Nanobody mutations at a partly hydrophobic site on a diguanylate cyclase

This site posed a problem of mixed chemistry. Leucines on the target's strands and nonpolar residues on a neighbouring helix offered a greasy surface, while the surrounding loops presented prolines, aspartates and backbone polar groups. A binder had to cover the first without burying the second unpaired. The target was a diguanylate cyclase from Gammaproteobacteria, possibly a single domain of the protein, and the binder was a nanobody of 115 residues. Nothing was measured: every structure was computed, and every outcome was inferred from those models.

Target sequence: MQYVTTPPLSLIAIDLDHFKAINDQYNHQVGDAVLKEFVHLVQKLLRPSDLLSRTGGEEFAVLLPDTDLEEAGQIAERLRQRLEHCVLAVERQQIRVTISLGVAQYHHPNETIKDWFNSADTLLYRAKRNGRNRVEVEPH

Starting nanobody: QVQLVESGGGLVQAGGSLRLSCAASGFTDEPFIMAWYRQAPGKEREWVAAIYILFGATKYADSVKGRFTISRDNAKNTVYLQMNSLKPEDTAVYYCYVFSEGSYWGQGTQVTVSA

Structure prediction before any mutation:
Amino acid sequence: MQYVTTPPLSLIAIDLDHFKAINDQYNHQVGDAVLKEFVHLVQKLLRPSDLLSRTGGEEFAVLLPDTDLEEAGQIAERLRQRLEHCVLAVERQQIRVTISLGVAQYHHPNETIKDWFNSADTLLYRAKRNGRNRVEVEPH
Amino acid sequence: QVQLVESGGGLVQAGGSLRLSCAASGFTDEPFIMAWYRQAPGKEREWVAAIYILFGATKYADSVKGRFTISRDNAKNTVYLQMNSLKPEDTAVYYCYVFSEGSYWGQGTQVTVSA
């Protein structure tokens, strides 16, 4: 008998660390260019099925179809490391920025979509409080 | 109860076109994801295309980008996959997938592309 399994679905919530300071130190034009370079860099690391979406000023989410929690955590850490070791050349400036990330897998049927998004946001908040430039993954 | 019924599969020569349909019924809320997957003999099921309704986005696997178009008819709760310039490597069972308050799969429809 062929069984049918539900494909895993994961979410990464992302915030650029100290983004306001970039706007304050330079200007909004430089800040906008940083966001654009961030998006380009992240898109290169994602699969065709993955969706990067802007959820706020410097807040983003990545929807990861067919991706369980362990895989999502690995993707998130890869994103974090790439930003940490990258210098963004924007508007004749060379800018370093890091990101904080929260990672949660959807747990149907025991979880609503809202709960799932809130879990990722809570983990992102924890990453920021625990020193930024880090990935927080939901516990098993 | 949610039900998905695929149709539109068949045998076609390379370079040809097919349009798959997936009629969805029984939903109380708008779907979050509507997608097509495929599975060739001896291979794992692979993602082909999706509409991410909450985000207003469509995405395609690299192997089908430019040849396949996913669309939906909201009034009939139907998702389509227009497949153009078909290749023998597109031969597979194509499955409709919908995510709403749960994950739902169709039974699949066979697409066979002959050289």

Residues are numbered sequentially along each chain, not by an antibody convention. In the starting model, the binder's CDR2 residues Tyr52, Phe55 and Ala57 gathered around target Leu51. Phe32 of CDR1 and Phe99 of CDR3 both met target Ile113 on the helix, and the framework residues Tyr37, Trp47 and Trp105 rested on target loops. Each step was made on, and compared with, the best design so far, called the baseline. Mutations always refer to the binder.

Step 1. Tyr52Leu, in CDR2, left predicted binding about the same. The tyrosine had packed against target Leu51, Leu63 and Pro65 and hydrogen-bonded to the backbone of Ser49, whereas the leucine only grazed target Ser53. The binder shifted: its Tyr37 left target Asp66 and took over the bond to Ser49, its Glu46 reached target Pro48, and its Ile33 lost target Leu9. This rearrangement may have compensated for the missing ring. The starting design remained the baseline.

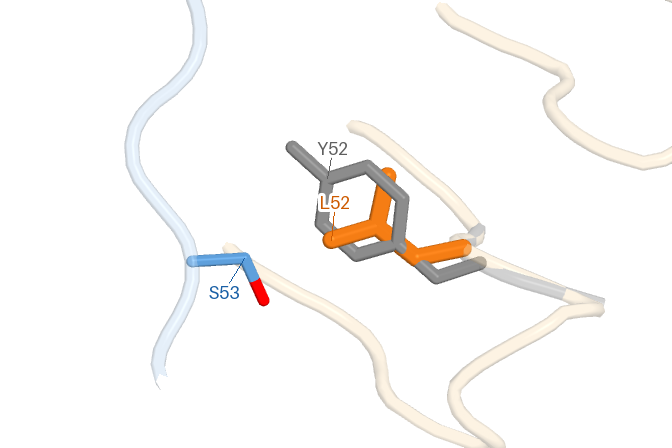
Tyr52Leu near target Ser53, with the old binder laid onto the new pose, the old side chain in gray, the new one in orange and target residues in blue. The close-ups each come from a single predicted structure, whose polar contacts are dashed; the discussion ignores those that don't recur across predictions.

Step 2. Lys59Glu, in CDR2, was predicted to weaken binding and was dropped. The lysine had lain at the edge of contact with target Pro48 and Asp50, and the variant could not be placed reliably on the target. Putting a negative charge beside an aspartate and backbone carbonyls probably introduced repulsion.

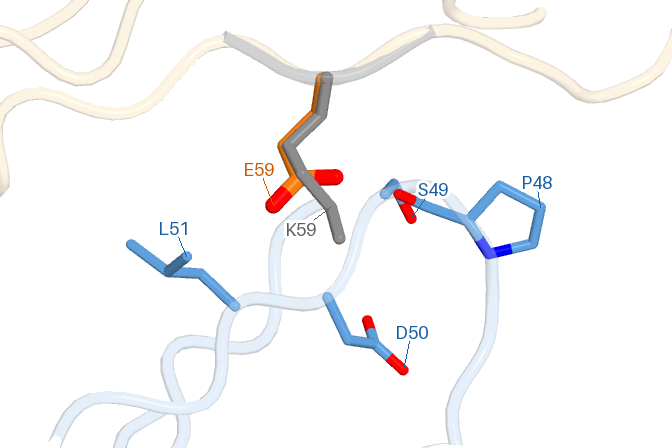
Lys59Glu laid onto the earlier design's pose, with target Pro48, Ser49, Asp50 and Leu51.

Step 3. With Lys59Phe, the modelled interaction got weaker, so the lysine stayed. No dependable pose emerged to show what replaced its light contact with target Pro48 and Asp50. Since a neutral ring and an acid both did poorly, this loop may have preferred a flexible, positively charged neighbour that could donate hydrogen bonds.

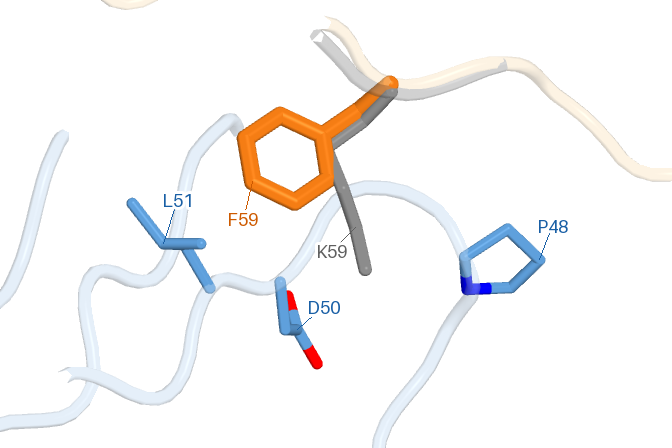
Lys59Phe laid onto the earlier design's pose, beside target Pro48, Asp50 and Leu51.

Step 4. Ser100Ala, in CDR3, was expected to reduce affinity and was not kept. The serine had only brushed target Ile113, yet without its hydroxyl the binder's position became uncertain. The contacts did not explain this, although the hydroxyl might have helped to shape the binder's own loop.

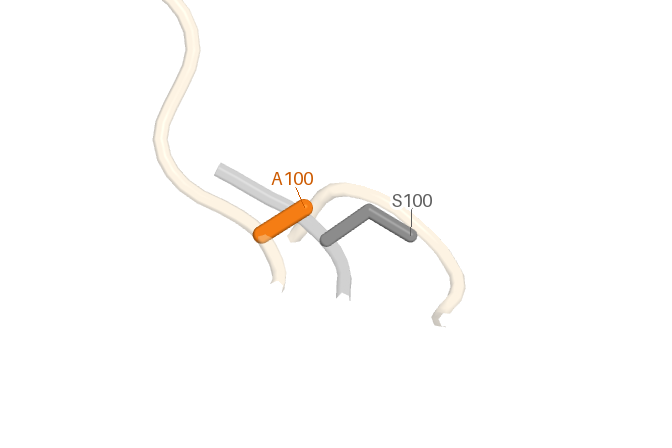
Ser100Ala, with no target residue close enough to be drawn.

Step 5. The Phe55Met variant, altered in CDR2, was predicted to bind more weakly and was set aside. The phenylalanine had lain against target Leu51, Ser53 and Phe117, spanning strand and helix, while the methionine gave no trustworthy complex. Methionine is also hydrophobic, so the loss suggested that this spot rewarded a flat, rigid ring.

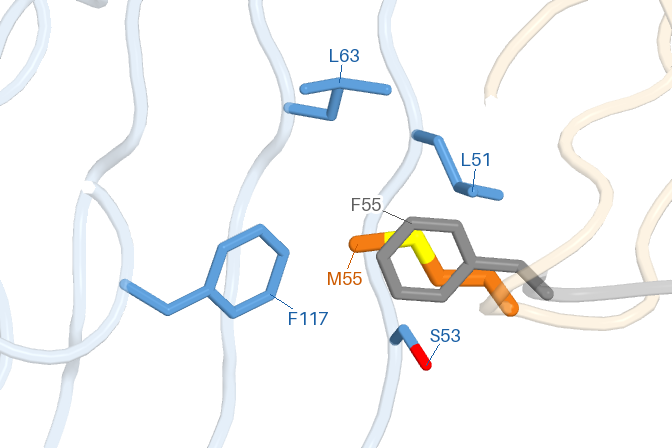
Phe55Met among target Leu51, Ser53, Leu63 and Phe117.

Step 6. Ile33Met in CDR1 and Phe55Tyr in CDR2 were together predicted to weaken binding, and neither was retained. Ile33 had packed on target Leu9, and Phe55 on target Leu51, Ser53 and Phe117, but the double variant lacked a convincing pose. A hydroxyl can be costly to bury among nonpolar residues, and methionine is more flexible than isoleucine. Either mutation, or both, could have been responsible.

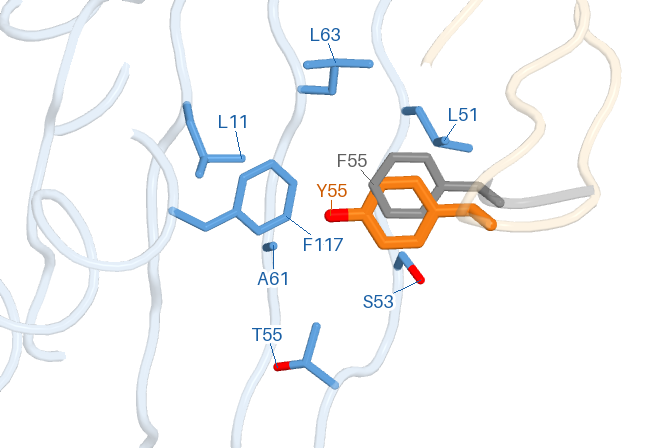
Phe55Tyr, made together with Ile33Met, near target Leu51, Ser53, Leu63 and Phe117.

Step 7. Tyr52Ser was expected to reduce affinity, leaving the baseline unchanged. The tyrosine had covered target Leu51, Leu63 and Pro65 and bonded to the Ser49 backbone, and with serine the model did not settle on a placement. Leucine had been tolerated without that bond, so the likelier difficulty was that serine was too small and polar for these surroundings.

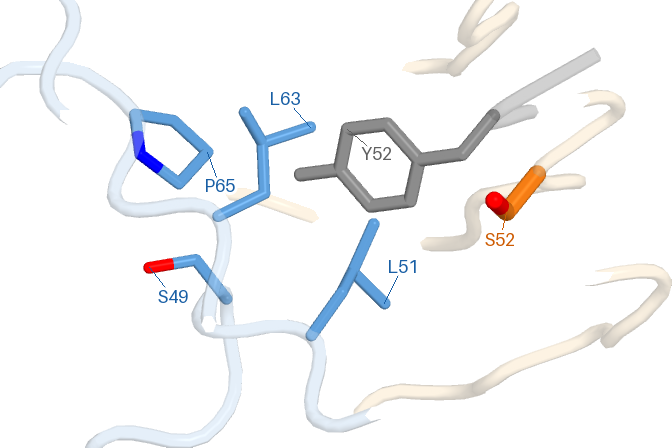
Tyr52Ser with target Ser49, Leu51, Leu63 and Pro65.

Step 8. Lys59Arg in CDR2, combined with Glu101Asp in CDR3, made no clear difference to predicted affinity. The arginine hydrogen-bonded to the backbone of target Pro48 and Asp50, which the lysine had scarcely reached. The aspartate kept the glutamate's backbone hydrogen bond to target His108. Both mutations conserved charge, and the added bonds brought no net benefit to the pair, which was not adopted.

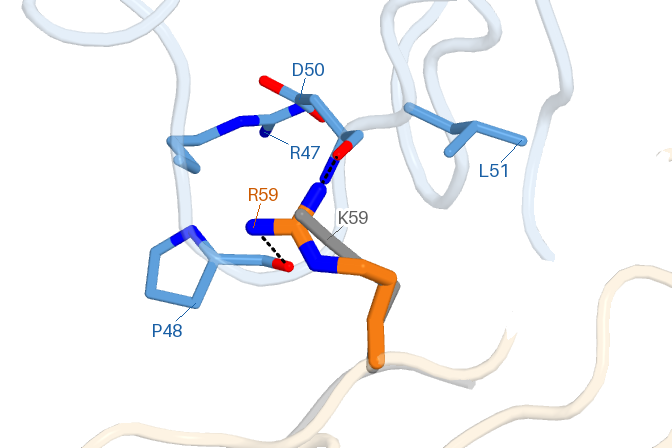
Lys59Arg, made together with Glu101Asp, beside target Arg47, Pro48, Asp50 and Leu51.

Step 9. Phe55Ile made the modelled interaction weaker and was discarded. The ring's packing on target Leu51, Ser53 and Phe117 gave way to a complex too uncertain to interpret. Isoleucine is shorter and branches near the backbone, so, as with methionine, hydrophobicity without the ring's shape seemed insufficient.

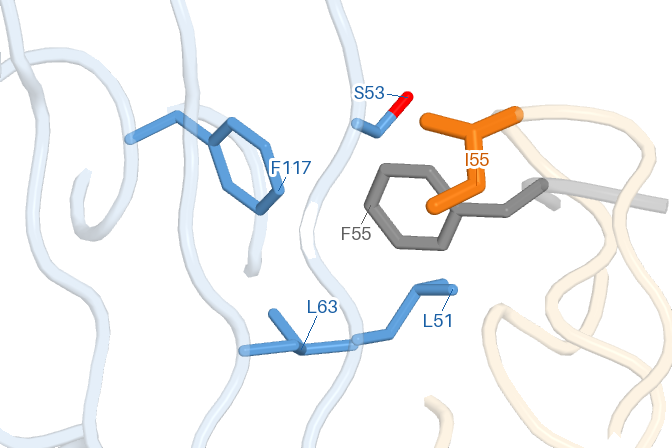
Phe55Ile among target Leu51, Ser53, Leu63 and Phe117.

Step 10. Glu101Asn, in CDR3, was predicted to strengthen binding, and this variant became the baseline. The glutamate had used its backbone to bond to target His108, whereas the asparagine sat lightly against target Tyr106, Glu111, Thr112 and Ile113. Such faint contacts hardly accounted for the gain. Removing a negative charge near target Glu111 was a plausible cause, consistent with the lack of improvement in the aspartate-bearing variant of step 8.

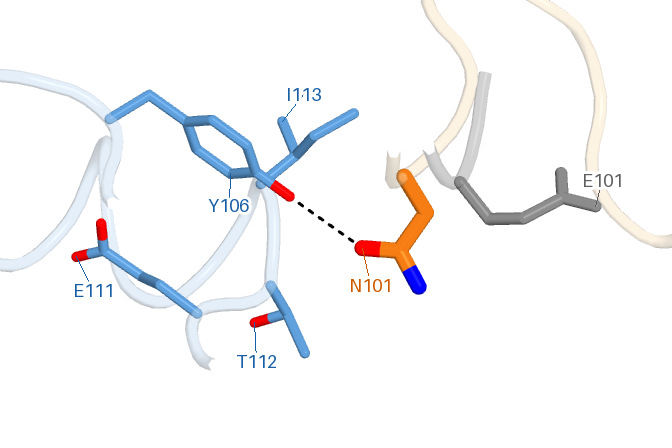
Glu101Asn near target Tyr106, Glu111, Thr112 and Ile113.

Step 11. With Ala57Thr, in CDR2, the design was predicted to bind much more weakly, and the alanine was kept. Its methyl group had rested directly on target Leu51, and the threonine variant found no secure pose. There was probably too little room for a branched side chain carrying a hydroxyl.

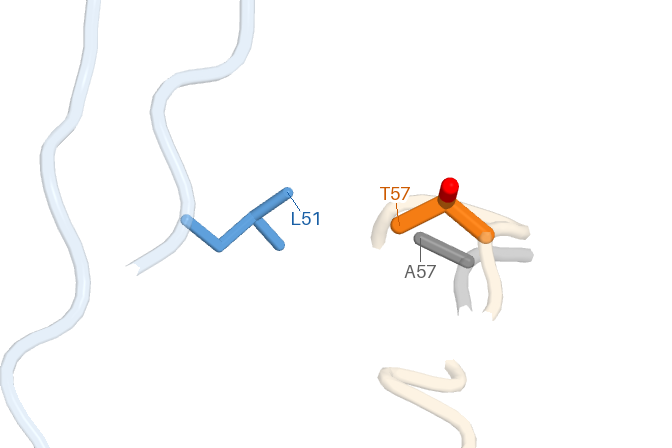
Ala57Thr beside target Leu51.

Step 12. Tyr52Arg was expected to reduce affinity sharply and was not carried forward. The tyrosine had again bonded to the target's Ser49 backbone and packed on Leu51, Leu63 and Pro65, but no reliable arrangement was found for the arginine. Burying a charge among those residues would be costly. Together with the serine and leucine results, this suggested a preference for uncharged bulk.

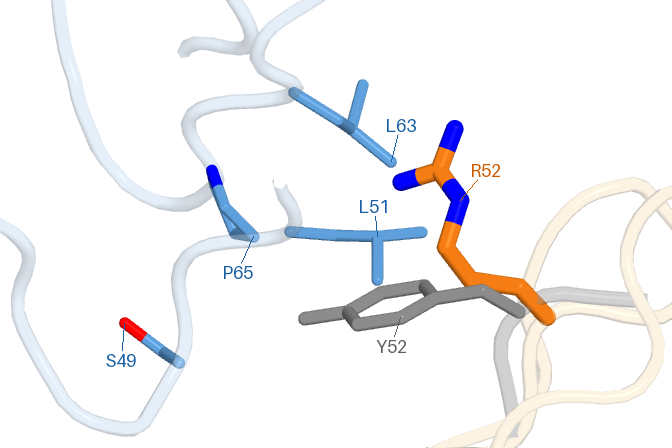
Tyr52Arg laid onto the earlier design's pose, with target Ser49, Leu51, Leu63 and Pro65.

Step 13. Phe32Leu, in CDR1, was predicted to tighten binding and joined Asn101 in the baseline. The phenylalanine had by then touched target Leu63, Ile113, Trp116 and Phe117, of which the leucine kept only Ile113. The pose moved, with binder Ile33 passing from target Leu9 to Leu63, binder Phe55 reaching target Ala61, and binder Lys59 bonding to the target's Pro48 backbone. Binder Tyr37 lost its hold on target Asp66. The smaller side chain may have let the rest of the binder seat better, despite touching less itself.

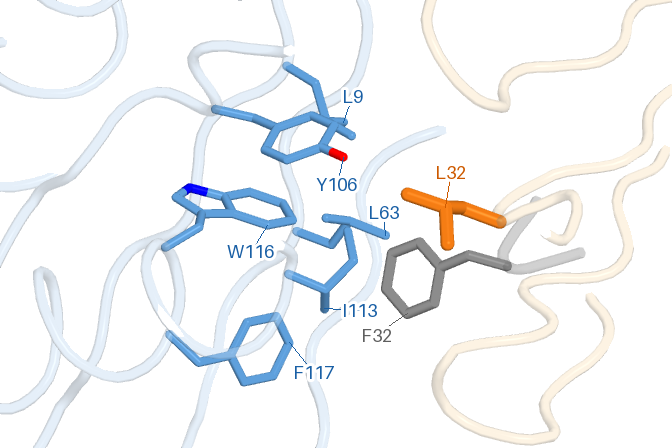
Phe32Leu with target Leu9, Leu63, Tyr106, Ile113, Trp116 and Phe117.

Step 14. Leu54Arg, in CDR2, made the modelled interaction stronger and was carried forward. The leucine had packed on target Phe117, while the arginine merely skimmed target Ile113. In another shift, binder Tyr37 recovered its hydrogen bond and packing with target Asp66, and binder Tyr52 regained target Leu63. Binder Phe55 lost target Ala61, Leu63 and Phe117. The arginine formed no salt bridge, so the benefit may have come from the new seating, though these exchanges did not clearly explain it.

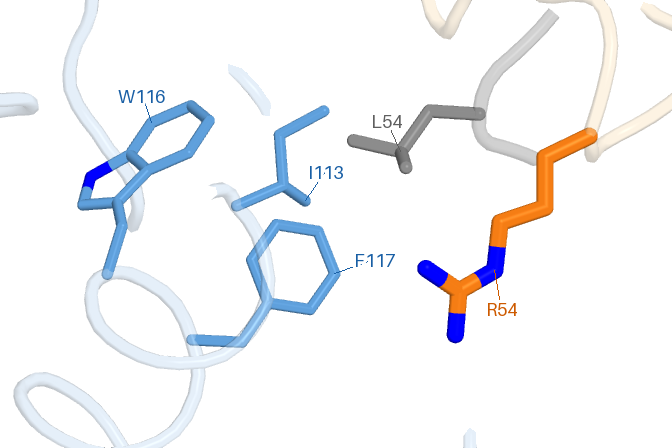
Leu54Arg near target Ile113, Trp116 and Phe117.

Step 15. Ile33Leu and Met34Gln, both in CDR1, were together expected to enhance affinity, and both entered the baseline. Position 33 went from packing on target Leu63 to a marginal contact with target Leu9, and position 34 had no consistent target contact before or after. Elsewhere, binder Leu32 and Phe55 both gained target Leu63, and binder Lys59 bonded to the target's Asp50 backbone. The effect therefore looked indirect, perhaps an adjustment of the loop, and could not be assigned to either mutation alone.

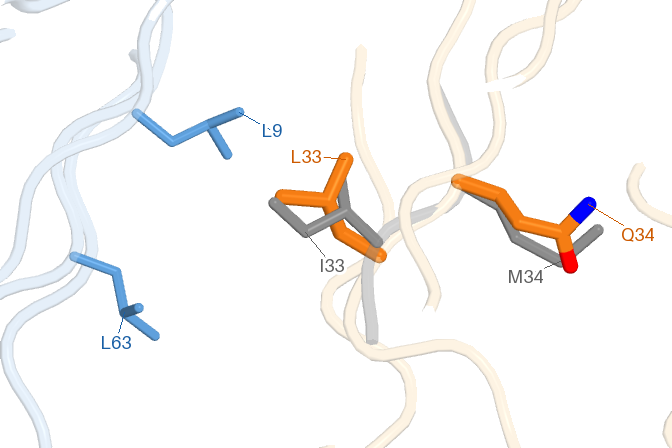
Ile33Leu and Met34Gln, with target Leu9 and Leu63.

Step 16. Asn101Gly, in CDR3, was predicted to weaken binding, so the asparagine remained. In the baseline it had packed on target Thr112 and Ile113 and hydrogen-bonded to the Ile113 backbone. Glycine offered only a backbone bond to target Tyr106, and binder Leu32 lost target Leu63, Ile113 and Phe117. Lack of charge was apparently not enough at this position, where the amide side chain seemed to anchor the binder against the helix.

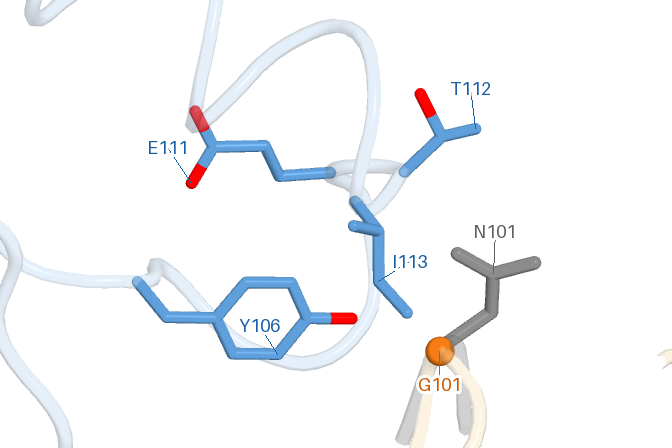
Asn101Gly near target Tyr106, Glu111, Thr112 and Ile113.

Step 17. With Phe55Leu in CDR2 and Phe99Leu in CDR3, the modelled interaction became far weaker, and both rings were retained. Phe55 had covered target Leu51, Ser53 and Leu63, and Phe99 had covered target Leu9, Tyr106, Ile113 and Trp116. The double variant had no credible pose, probably because two central contacts shrank at once. The result agreed with the earlier losses at position 55 but did not isolate the contribution of Phe99.

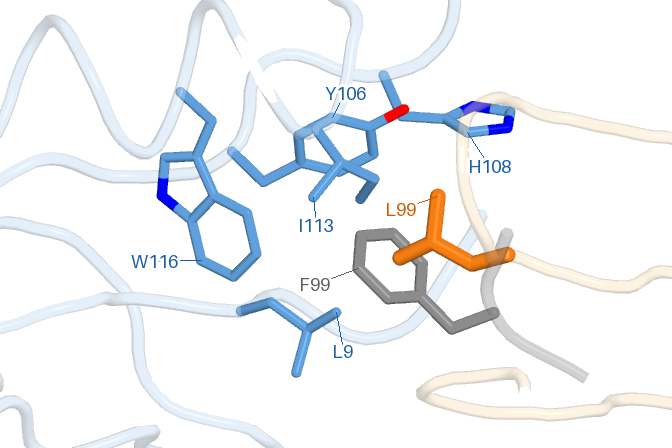
Phe99Leu, made together with Phe55Leu, among target Leu9, Tyr106, His108, Ile113 and Trp116.

Step 18. Tyr52Phe and Arg54Lys, both in CDR2, were predicted to weaken binding greatly and were not taken up. Tyr52 had bonded to the target's Ser49 backbone and packed on Leu51 and Leu63, while Arg54 had only grazed target Ile113. The variant's placement was unresolved. Loss of the hydroxyl may have mattered, but leucine had been tolerated at position 52 in the starting design, and the lysine could also have contributed.

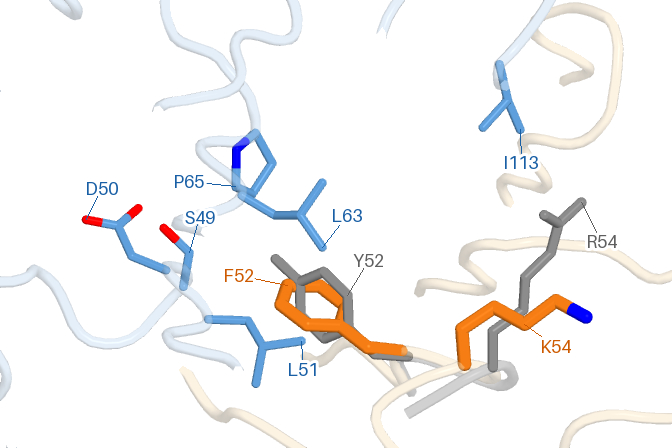
Tyr52Phe and Arg54Lys laid onto the earlier design's pose, with target Ser49, Asp50, Leu51, Leu63, Pro65 and Ile113.

The best design was the baseline from step 15, carrying Phe32Leu, Ile33Leu, Met34Gln, Leu54Arg and Glu101Asn. It was predicted to bind far more tightly than the starting nanobody, and its interface was modelled with confidence.

Final nanobody: QVQLVESGGGLVQAGGSLRLSCAASGFTDEPLLQAWYRQAPGKEREWVAAIYIRFGATKYADSVKGRFTISRDNAKNTVYLQMNSLKPEDTAVYYCYVFSNGSYWGQGTQVTVSA

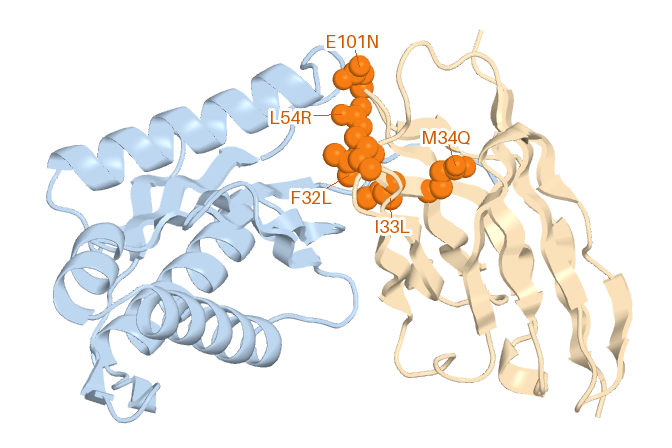
The whole final complex, with the target in pale blue, the binder in pale orange and the side chains that differ from the start as orange spheres.

Overall, the predictions favored a nonpolar centre with closely matched shapes. Over target Leu51 and Leu63, they favored phenylalanine at binder position 55, a small alanine at 57 and uncharged bulk at 52, where tyrosine also bonded to the target's Ser49 backbone. Against the helix bearing target Ile113, they favored leucine over phenylalanine at binder position 32 and a neutral amide at 101. Binder Phe99 sat among target Leu9, Tyr106, Ile113 and Trp116, although it was never varied alone.

At the rim, the models favored a positive side chain at binder position 59, facing the target's Pro48 to Asp50 loop, along with arginine at 54, serine at 100 and the Leu33 and Gln34 pair. The unmutated framework completed the final interface: Tyr37 and Arg45 held target Asp66, Trp47 lay on target Pro48 and Ser49, and Trp105 lay on target Tyr3 and Pro7. The predictions argued against serine or arginine at binder position 52, aliphatic replacements at 55, threonine at 57, glutamate or phenylalanine at 59, alanine at 100, and glutamate or glycine at 101. They also favored judging a mutation by how the whole binder settled, since several gains came with less direct contact at the mutated position.